Client: My target is an MmcQ/YjbR family DNA-binding protein, and I have a 90-residue minibinder for it. What site does the binder cover?

The target sequence is: MNLFEIGCFESFTLSLPGVSLVDQWGARVAKVSGKVFTLLRLVSPDLNSIVFKCPEESFVVLTGIEGVKQAPYFAKRQWVCVSKEAGLSDSELDAYLRRSYQLVAKGLTKQVRQELGIRLE

The starting binder is: MNPKYLDEKDARELIRLLRELLEKGVSEERSEEIVKAFIKRVFAKRGLSEKLAEAFVEAMDDNGGFLPSLEDKYALEFLEENYQEVIDNN

A model of the two together, with the target as the first chain:
């Protein structure tokens, strides 16, 4: 699945429990219980780039790849912006987005996760 | 005084500050310190607590924190929405 294609991005993100989509800030923004976990940029700069949250070990690896950068500002080494040209495989990107969802959902209460059918791994 | 909306003049100054810090290559840690101080002053000027100013910064961090790369239109929208979230929940 080409996650940089907006229809695929929508289908993938909406397959995750508790996810809603909204257009904000020049992006298609995916939220779990109102908290952002990924977005697809719809305007320049970084048109068709995907932003997501990651743990520090992934941040170090990812930002070493040409075409991947720290998402600018307030980024406590937690958010990356990945261009299509960075060359991540579909399966790699799928895994990173699922990880981002898990990280953000972990910040929700157990009651909220239970109500929305969210399972942490 | 309990202002419902972020003053646009302050919002535009914050955007300009963030872009300047990025352009000059100021470290993110130092930039965060400078920006937090600016936000605390803006909030204090309007009679808002330091705790609310810190919550505003945290809300922007939680939303991916990409202000300097946004066009002014979207940067203002980002600031307004995060401000409103903080005011509405406190």
């Amino acid at each position: 699945m080409n996650l940089f294609e907006i229809g695929c991005f929508e289908s993938f993100t909406l397959s995750l429990p508790g996810v809603s989509l909204v257009d904000q800030w020049g992006a298609r923004v995916a939220k779990v219980s109102g908290k952002v976990f990924t977005l697809l940029r719809l305007v320049s700069p970084d048109l068709n780039s995907i932003v997501f949250k990651c743990p520090e070990e992934s941040f170090v690896v990812l930002t070493g790849i040409e075409g991947v950068k720290q998402a600018p500002y307030f980024a406590k080494r937690q958010w990356v912006c990945v261009s299509k040209e960075a060359g991540l495989s579909d399966s790699e990107l799928d895994a990173y987005l699922r990880r981002s969802y898990q990280l953000v959902a972990k910040g929700l209460t157990k009651q909220v996760r239970q109500e929305l059918g969210i399972r942490l791994e | 005084m309990n202002p419902k909306y972020l003053d646009e003049k302050d919002a535009r100054e914050l955007i300009r500050l963030l872009r300047e810090l990025l352009e000059k290559g100021v470290s993110e840690e130092r930039s965060e310190e400078i920006v937090k101080a600016f936000i605390k002053r803006v909030f204090a000027k309007r009679g808002l607590s330091e705790k609310l100013a810190e919550a505003f910064v945290e809300a922007m961090d939680d939303n991916g924190g990409f202000l300097p790369s946004l066009e002014d239109k979207y940067a203002l929208e980002f600031l307004e929405e995060n401000y409103q979230e903080v005011i509405d929940n406190n």

Consultant: The site spans strands and loops. One target loop presents Pro72, Tyr73 and Phe74, and another presents Trp25. Binder Leu18, Ser31 and Pro68 meet Tyr73, while Val35, Val57, Met60 and Asp61 gather around Phe74. Binder Tyr74 and Phe78, in helix 4, rest against Trp25. All the structures and binding outcomes we discuss are computed, not measured.

Client: What does Leu22Lys, in binder helix 1, do?

Consultant: It is predicted to weaken binding sharply. Leu22 has no steady contact with the target, yet the mutant has no reliable bound arrangement. The contacts don't explain this, though a charge in place of leucine may disturb the binder's own fold.

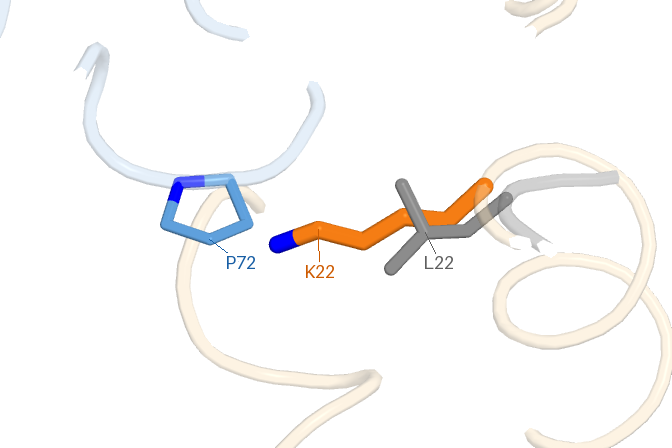
Leu22Lys is overlaid on the earlier pose near target Pro72, with the old side chain gray, the new one orange and the target blue. Throughout, dashed lines are the polar contacts of just the one model drawn; the text follows the consensus of the predictions, so the two can differ.

Client: And Val57Tyr + Gly64Lys, in helix 3 and the following loop?

Consultant: Predicted affinity falls steeply. Binder Val57 lies against target Phe74, and Gly64 just grazes target Pro72 and Trp79. With both enlarged, the binder cannot be placed with confidence. Crowding is plausible, but this pair cannot tell us which mutation is responsible.

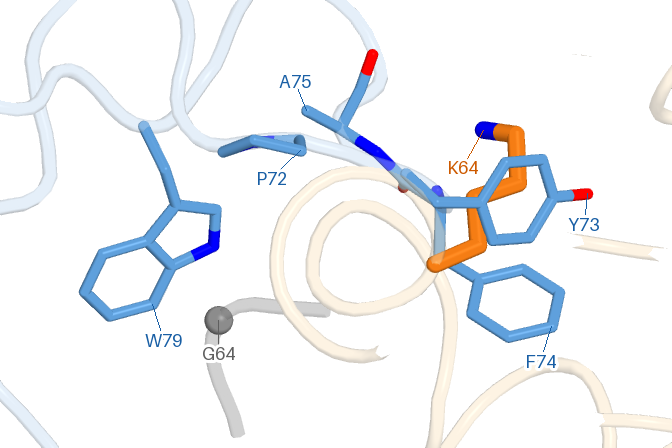
Gly64Lys is overlaid on the earlier pose beside target Pro72, Tyr73, Phe74, Ala75 and Trp79.

Client: What about Gly65Leu, one step along that loop?

Consultant: Binding is predicted to be much weaker. Gly65 makes a backbone-to-backbone hydrogen bond with target Tyr73, whereas the mutant has no dependable pose. Glycine allows turns that other residues resist, so the loop may need it to present its backbone.

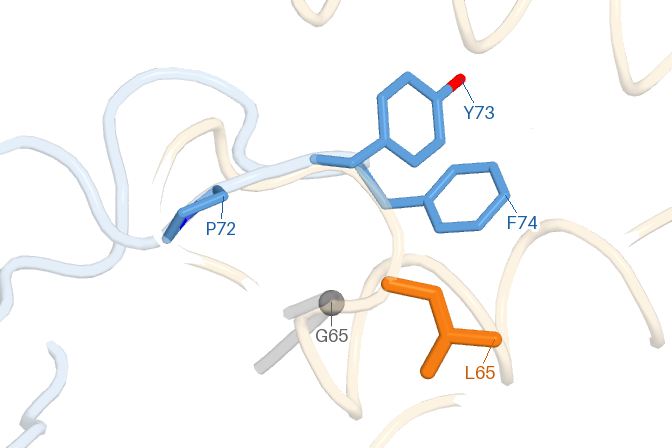
Gly65Leu is superimposed on the earlier pose with target Pro72, Tyr73 and Phe74.

Client: How does Asp61Ile, in helix 3, fare?

Consultant: It is predicted to weaken binding greatly. Asp61 touches target Phe74 and has a backbone hydrogen bond to target Trp79. With isoleucine, no convincing complex emerges, which suggests that a greasy, branched side chain suits this spot poorly.

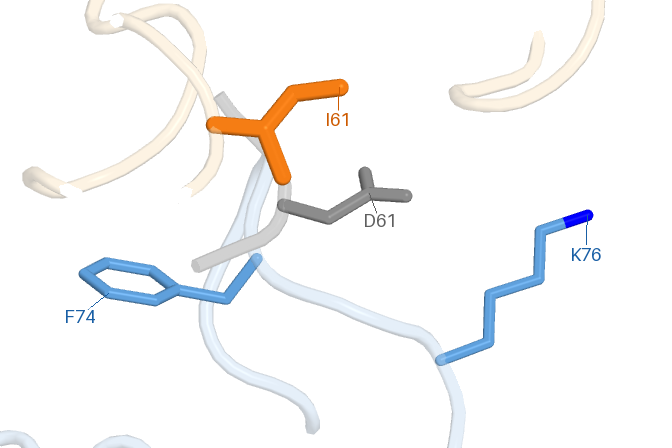
Asp61Ile is shown with target Phe74 and Lys76.

Client: What happens with Ser69Asp + Glu81Thr, in the loop and helix 4?

Consultant: Predicted affinity rises. Ser69 only brushes target Arg41 and Pro45, while the new aspartate forms a salt bridge with the target's Lys69. Glu81 hydrogen-bonds to target Gln24 and Trp25; the shorter threonine gives up Gln24, but both bonds to Trp25 and nestles against it.

The loop's contacts also change. Binder Leu67 gains target Arg41 and Ala71, and binder Pro68 gains Pro72, while binder Phe66 leaves target Trp25 and Leu39. Neither mutation can take the credit alone, and both carry forward in the best design so far.

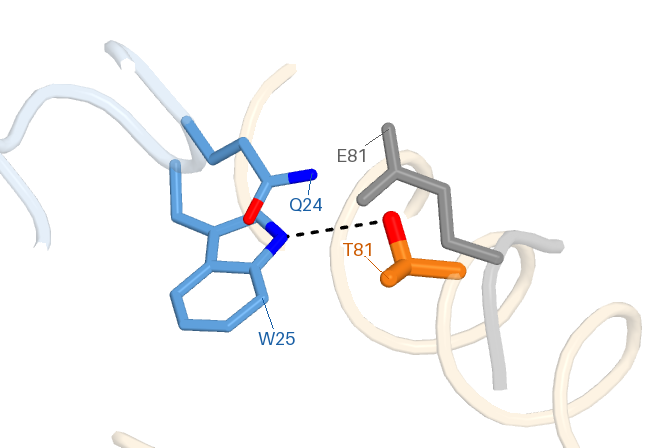
Glu81Thr is shown with target Gln24 and Trp25.

Client: On that background, what does the loop mutation Leu67Asp do?

Consultant: It is predicted to strengthen binding, and it is kept. Leu67 leans on target Arg41, Ala71 and Pro72. Aspartate retains the Pro72 contact and forms a salt bridge with Arg41, which apparently outweighs having the target's negative Asp46 close by. Target Phe74 also gains partners: binder Glu32 and Asp61 hydrogen-bond to its backbone, and binder Lys36 settles against it.

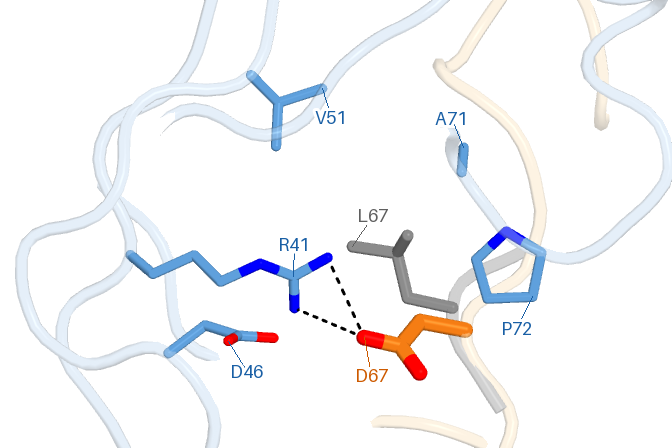
Leu67Asp appears among target Arg41, Asp46, Val51, Ala71 and Pro72.

Client: What about Asp61Met?

Consultant: Predicted affinity drops a long way. In the best design so far, Asp61 has backbone hydrogen bonds with target Phe74 and Trp79 and touches Ala75 and Lys76. Methionine merely rests on Phe74. The binder shifts, and its Glu32, Lys36 and Val57 all lose their hold on Phe74. Even a flexible hydrophobic side chain seems a poor substitute here.

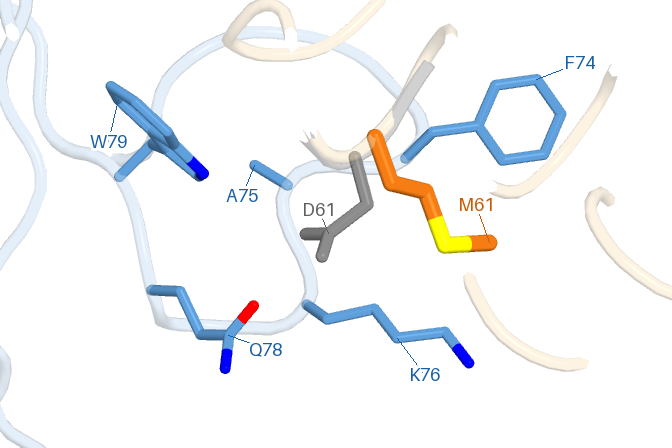
Asp61Met is shown with target Phe74, Ala75, Lys76, Gln78 and Trp79.

Client: And reversing a charge in helix 2, with Lys36Glu?

Consultant: That is predicted to strengthen binding, so it joins the best design so far. Lys36 touches target Phe74, while glutamate has no lasting target contact, so the contacts don't account for the gain. One possibility is that a negative charge is more welcome near the target loop carrying Lys76.

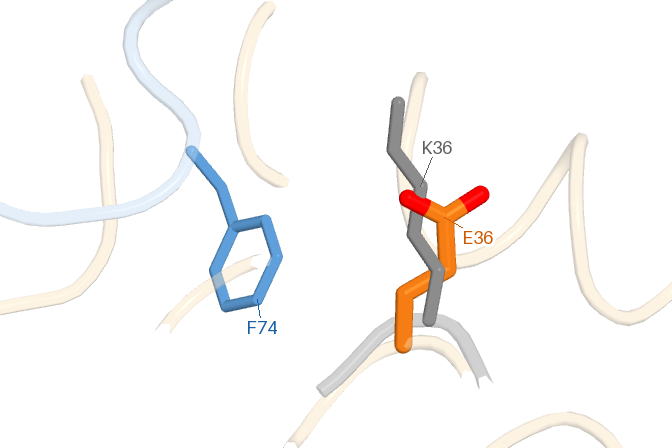
Lys36Glu is shown beside target Phe74.

Client: Back in the binder's loop, how does Gly64Leu do?

Consultant: A large fall in affinity is predicted. Gly64 now skims target Val51, Ala71, Ala75 and Trp79, and the leucine mutant has no trustworthy placement. Taken with the earlier pair containing Gly64Lys, this suggests either little room for a side chain or a turn that needs glycine.

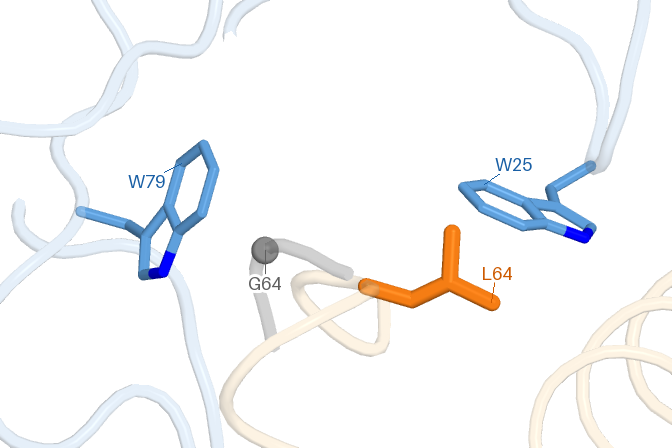
Gly64Leu is overlaid on the earlier pose with target Trp25 and Trp79.

Client: What comes of Leu70Ser + Thr81Met, in the loop and helix 4?

Consultant: Together they are predicted to weaken binding severely. Leu70 lightly contacts target Trp25, Arg41 and the stretch from Val43 to Pro45, while Thr81 hydrogen-bonds to Trp25. The mutant sits differently on the target: serine touches Ala75 and bonds to its backbone, and methionine lies against Trp25 and Tyr73 without threonine's hydrogen bond. These new contacts belong to another pose, and the effects of the two mutations cannot be separated.

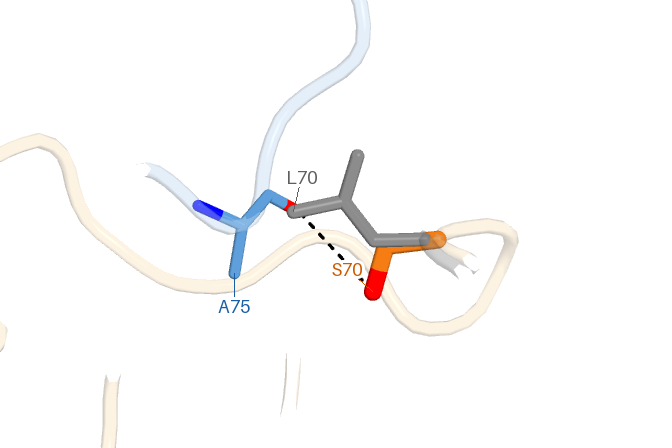
Leu70Ser is shown near target Ala75, with the old binder laid onto the new pose.

Client: What if Glu77Asp shortens a side chain in helix 4?

Consultant: Predicted affinity is essentially unchanged, and Glu77 stays. Glutamate contacts target Gln24 and Trp25 and hydrogen-bonds to the Trp25 backbone. Aspartate loses Gln24 but preserves both interactions with Trp25, suggesting that those matter more.

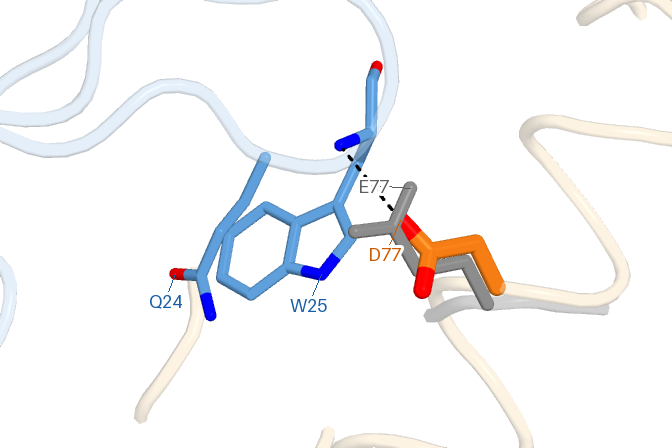
Glu77Asp is shown with target Gln24 and Trp25.

Client: And Phe66Gly, in the loop?

Consultant: Binding is predicted to weaken greatly. Phe66 pairs its backbone with those of target Pro72 and Tyr73, whereas glycine makes only glancing contact with them and Arg41. Binder Leu18 and Asp61 gain packing against target Phe74, but Glu32 and Asp61 lose their bonds to its backbone, and binder Glu28 loses its packing against Tyr73. Glycine has the same backbone bonding groups, so the phenylalanine side chain probably helps hold them in position.

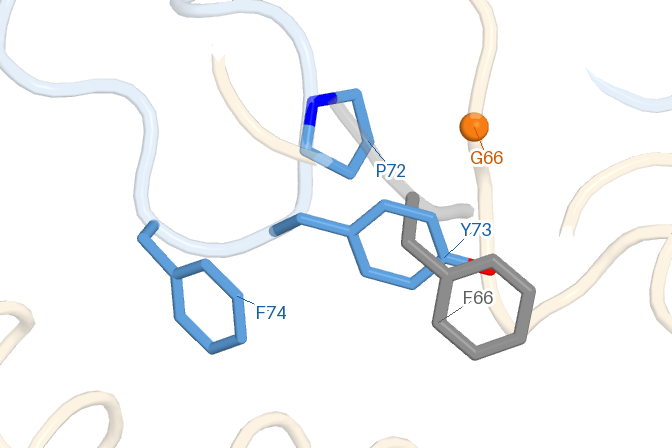
Phe66Gly is shown with target Pro72, Tyr73 and Phe74.

Client: What does the charge reversal Asp61Arg do?

Consultant: It leaves predicted binding about level, so Asp61 remains. At this stage, aspartate has backbone hydrogen bonds with target Phe74 and Trp79, touches Lys76 and hydrogen-bonds to Gln78. Arginine keeps the Trp79 bond and lies along Phe74, Ala75, Lys76 and Gln78. Its broader contact may offset the lost bonds, and a negative charge does not appear essential.

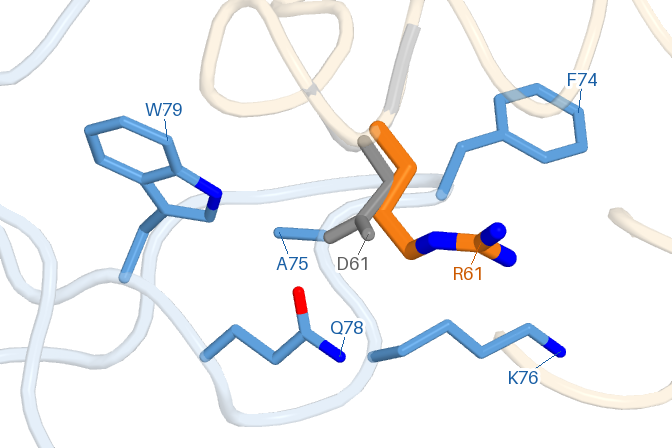
Asp61Arg appears among target Phe74, Ala75, Lys76, Gln78 and Trp79.

Client: How about Glu77Val?

Consultant: Predicted affinity falls sharply. Valine's side chain cannot make glutamate's hydrogen bond to the target Trp25 backbone, and the mutant's position on the target is uncertain. Since aspartate keeps that bond and is tolerated, losing it is a likely cause, though valine is also a poor fit for helices.

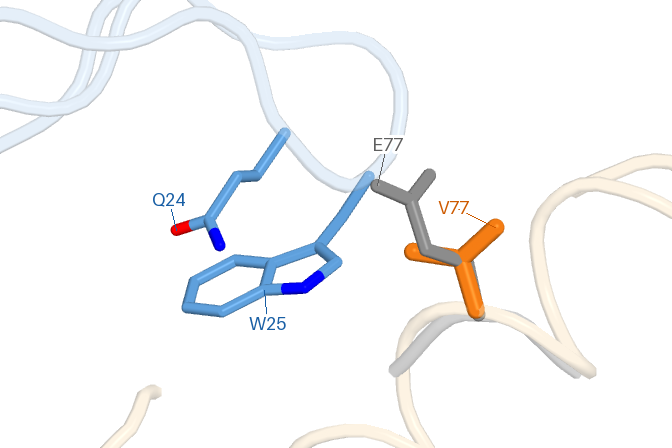
Glu77Val is superimposed on the earlier pose beside target Gln24 and Trp25.

Client: And an aromatic side chain, with Asp61Trp?

Consultant: It is predicted to weaken binding by a wide margin. Tryptophan keeps the backbone bonds with target Phe74 and Trp79 and the Lys76 contact. It even adds packing against Phe74, while binder Leu22 reaches target Tyr73. The Gln78 hydrogen bond goes, but arginine loses that too, so the contacts don't explain the fall. Across the variants, the simplest inference is that position 61 prefers a charged, water-friendly side chain.

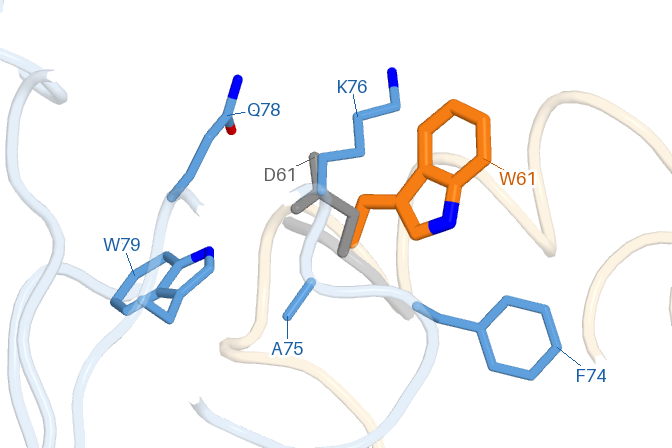
Asp61Trp is shown with target Phe74, Ala75, Lys76, Gln78 and Trp79.

Client: What about Phe66Met?

Consultant: Predicted affinity falls, though less than with glycine. Methionine retains the backbone hydrogen bond with target Tyr73 but loses the one with Pro72. A flexible hydrophobic chain may supply only part of the support that the ring gives the binder's loop.

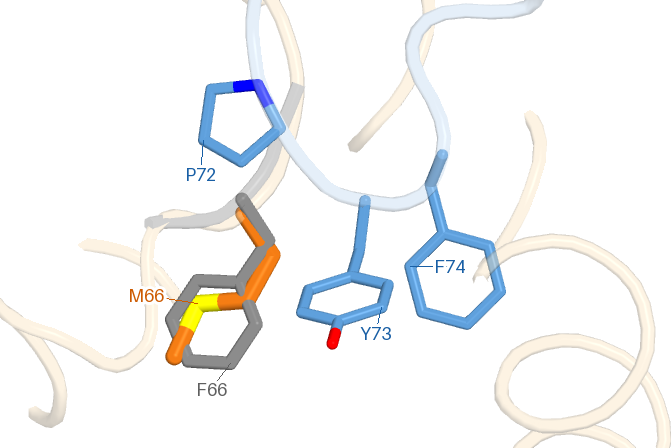
Phe66Met is shown with target Pro72, Tyr73 and Phe74.

Client: Which design comes out best overall?

Consultant: The one carrying Lys36Glu + Leu67Asp + Ser69Asp + Glu81Thr. It is predicted to bind far more strongly than the start, and its interface is modelled with confidence. Binder Asp69 now rests against target Pro45, having lost its salt bridge when Leu67Asp came in.

Its sequence is: MNPKYLDEKDARELIRLLRELLEKGVSEERSEEIVEAFIKRVFAKRGLSEKLAEAFVEAMDDNGGFDPDLEDKYALEFLETNYQEVIDNN

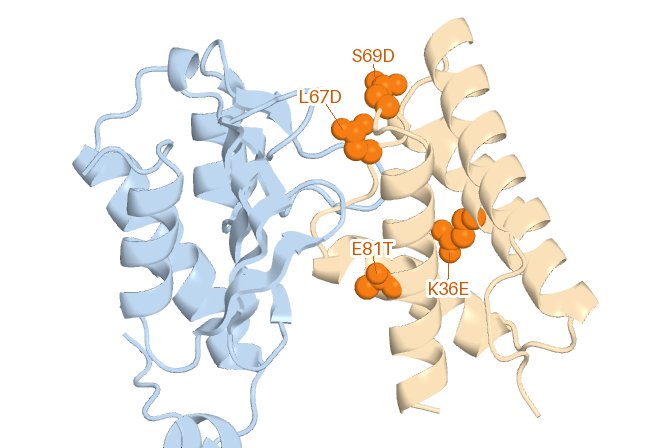
The whole complex shows the target in pale blue and the binder in pale orange, with side chains that differ from the start as orange spheres.

Client: So what does this target want from a binder?

Consultant: The predictions favor hydrophobic cover for its aromatic residues: binder Leu18 and Pro68 on target Tyr73, binder Val35, Val57 and Met60 on target Phe74, and binder Tyr74 and Phe78 on target Trp25.

Around these, they favor well-placed polar partners. Binder Asp67 and Glu58 pair with target Arg41 and Lys76 respectively, while binder Glu28 bonds to target Gln70 and Glu32 to the Phe74 backbone. Target Trp25 takes hydrogen bonds from an acidic residue at binder position 77 and from Thr81. Position 61 accepts aspartate or arginine, and position 36 does better with glutamate than lysine.

They also favor a binder loop that pairs its backbone with target Pro72 and Tyr73, with glycines at 64 and 65 and phenylalanine at 66. They argue against enlarging those glycines, removing that ring, putting hydrophobic side chains at 61 or 77, or replacing Leu22 with lysine, even though that leucine makes no steady contact with the target.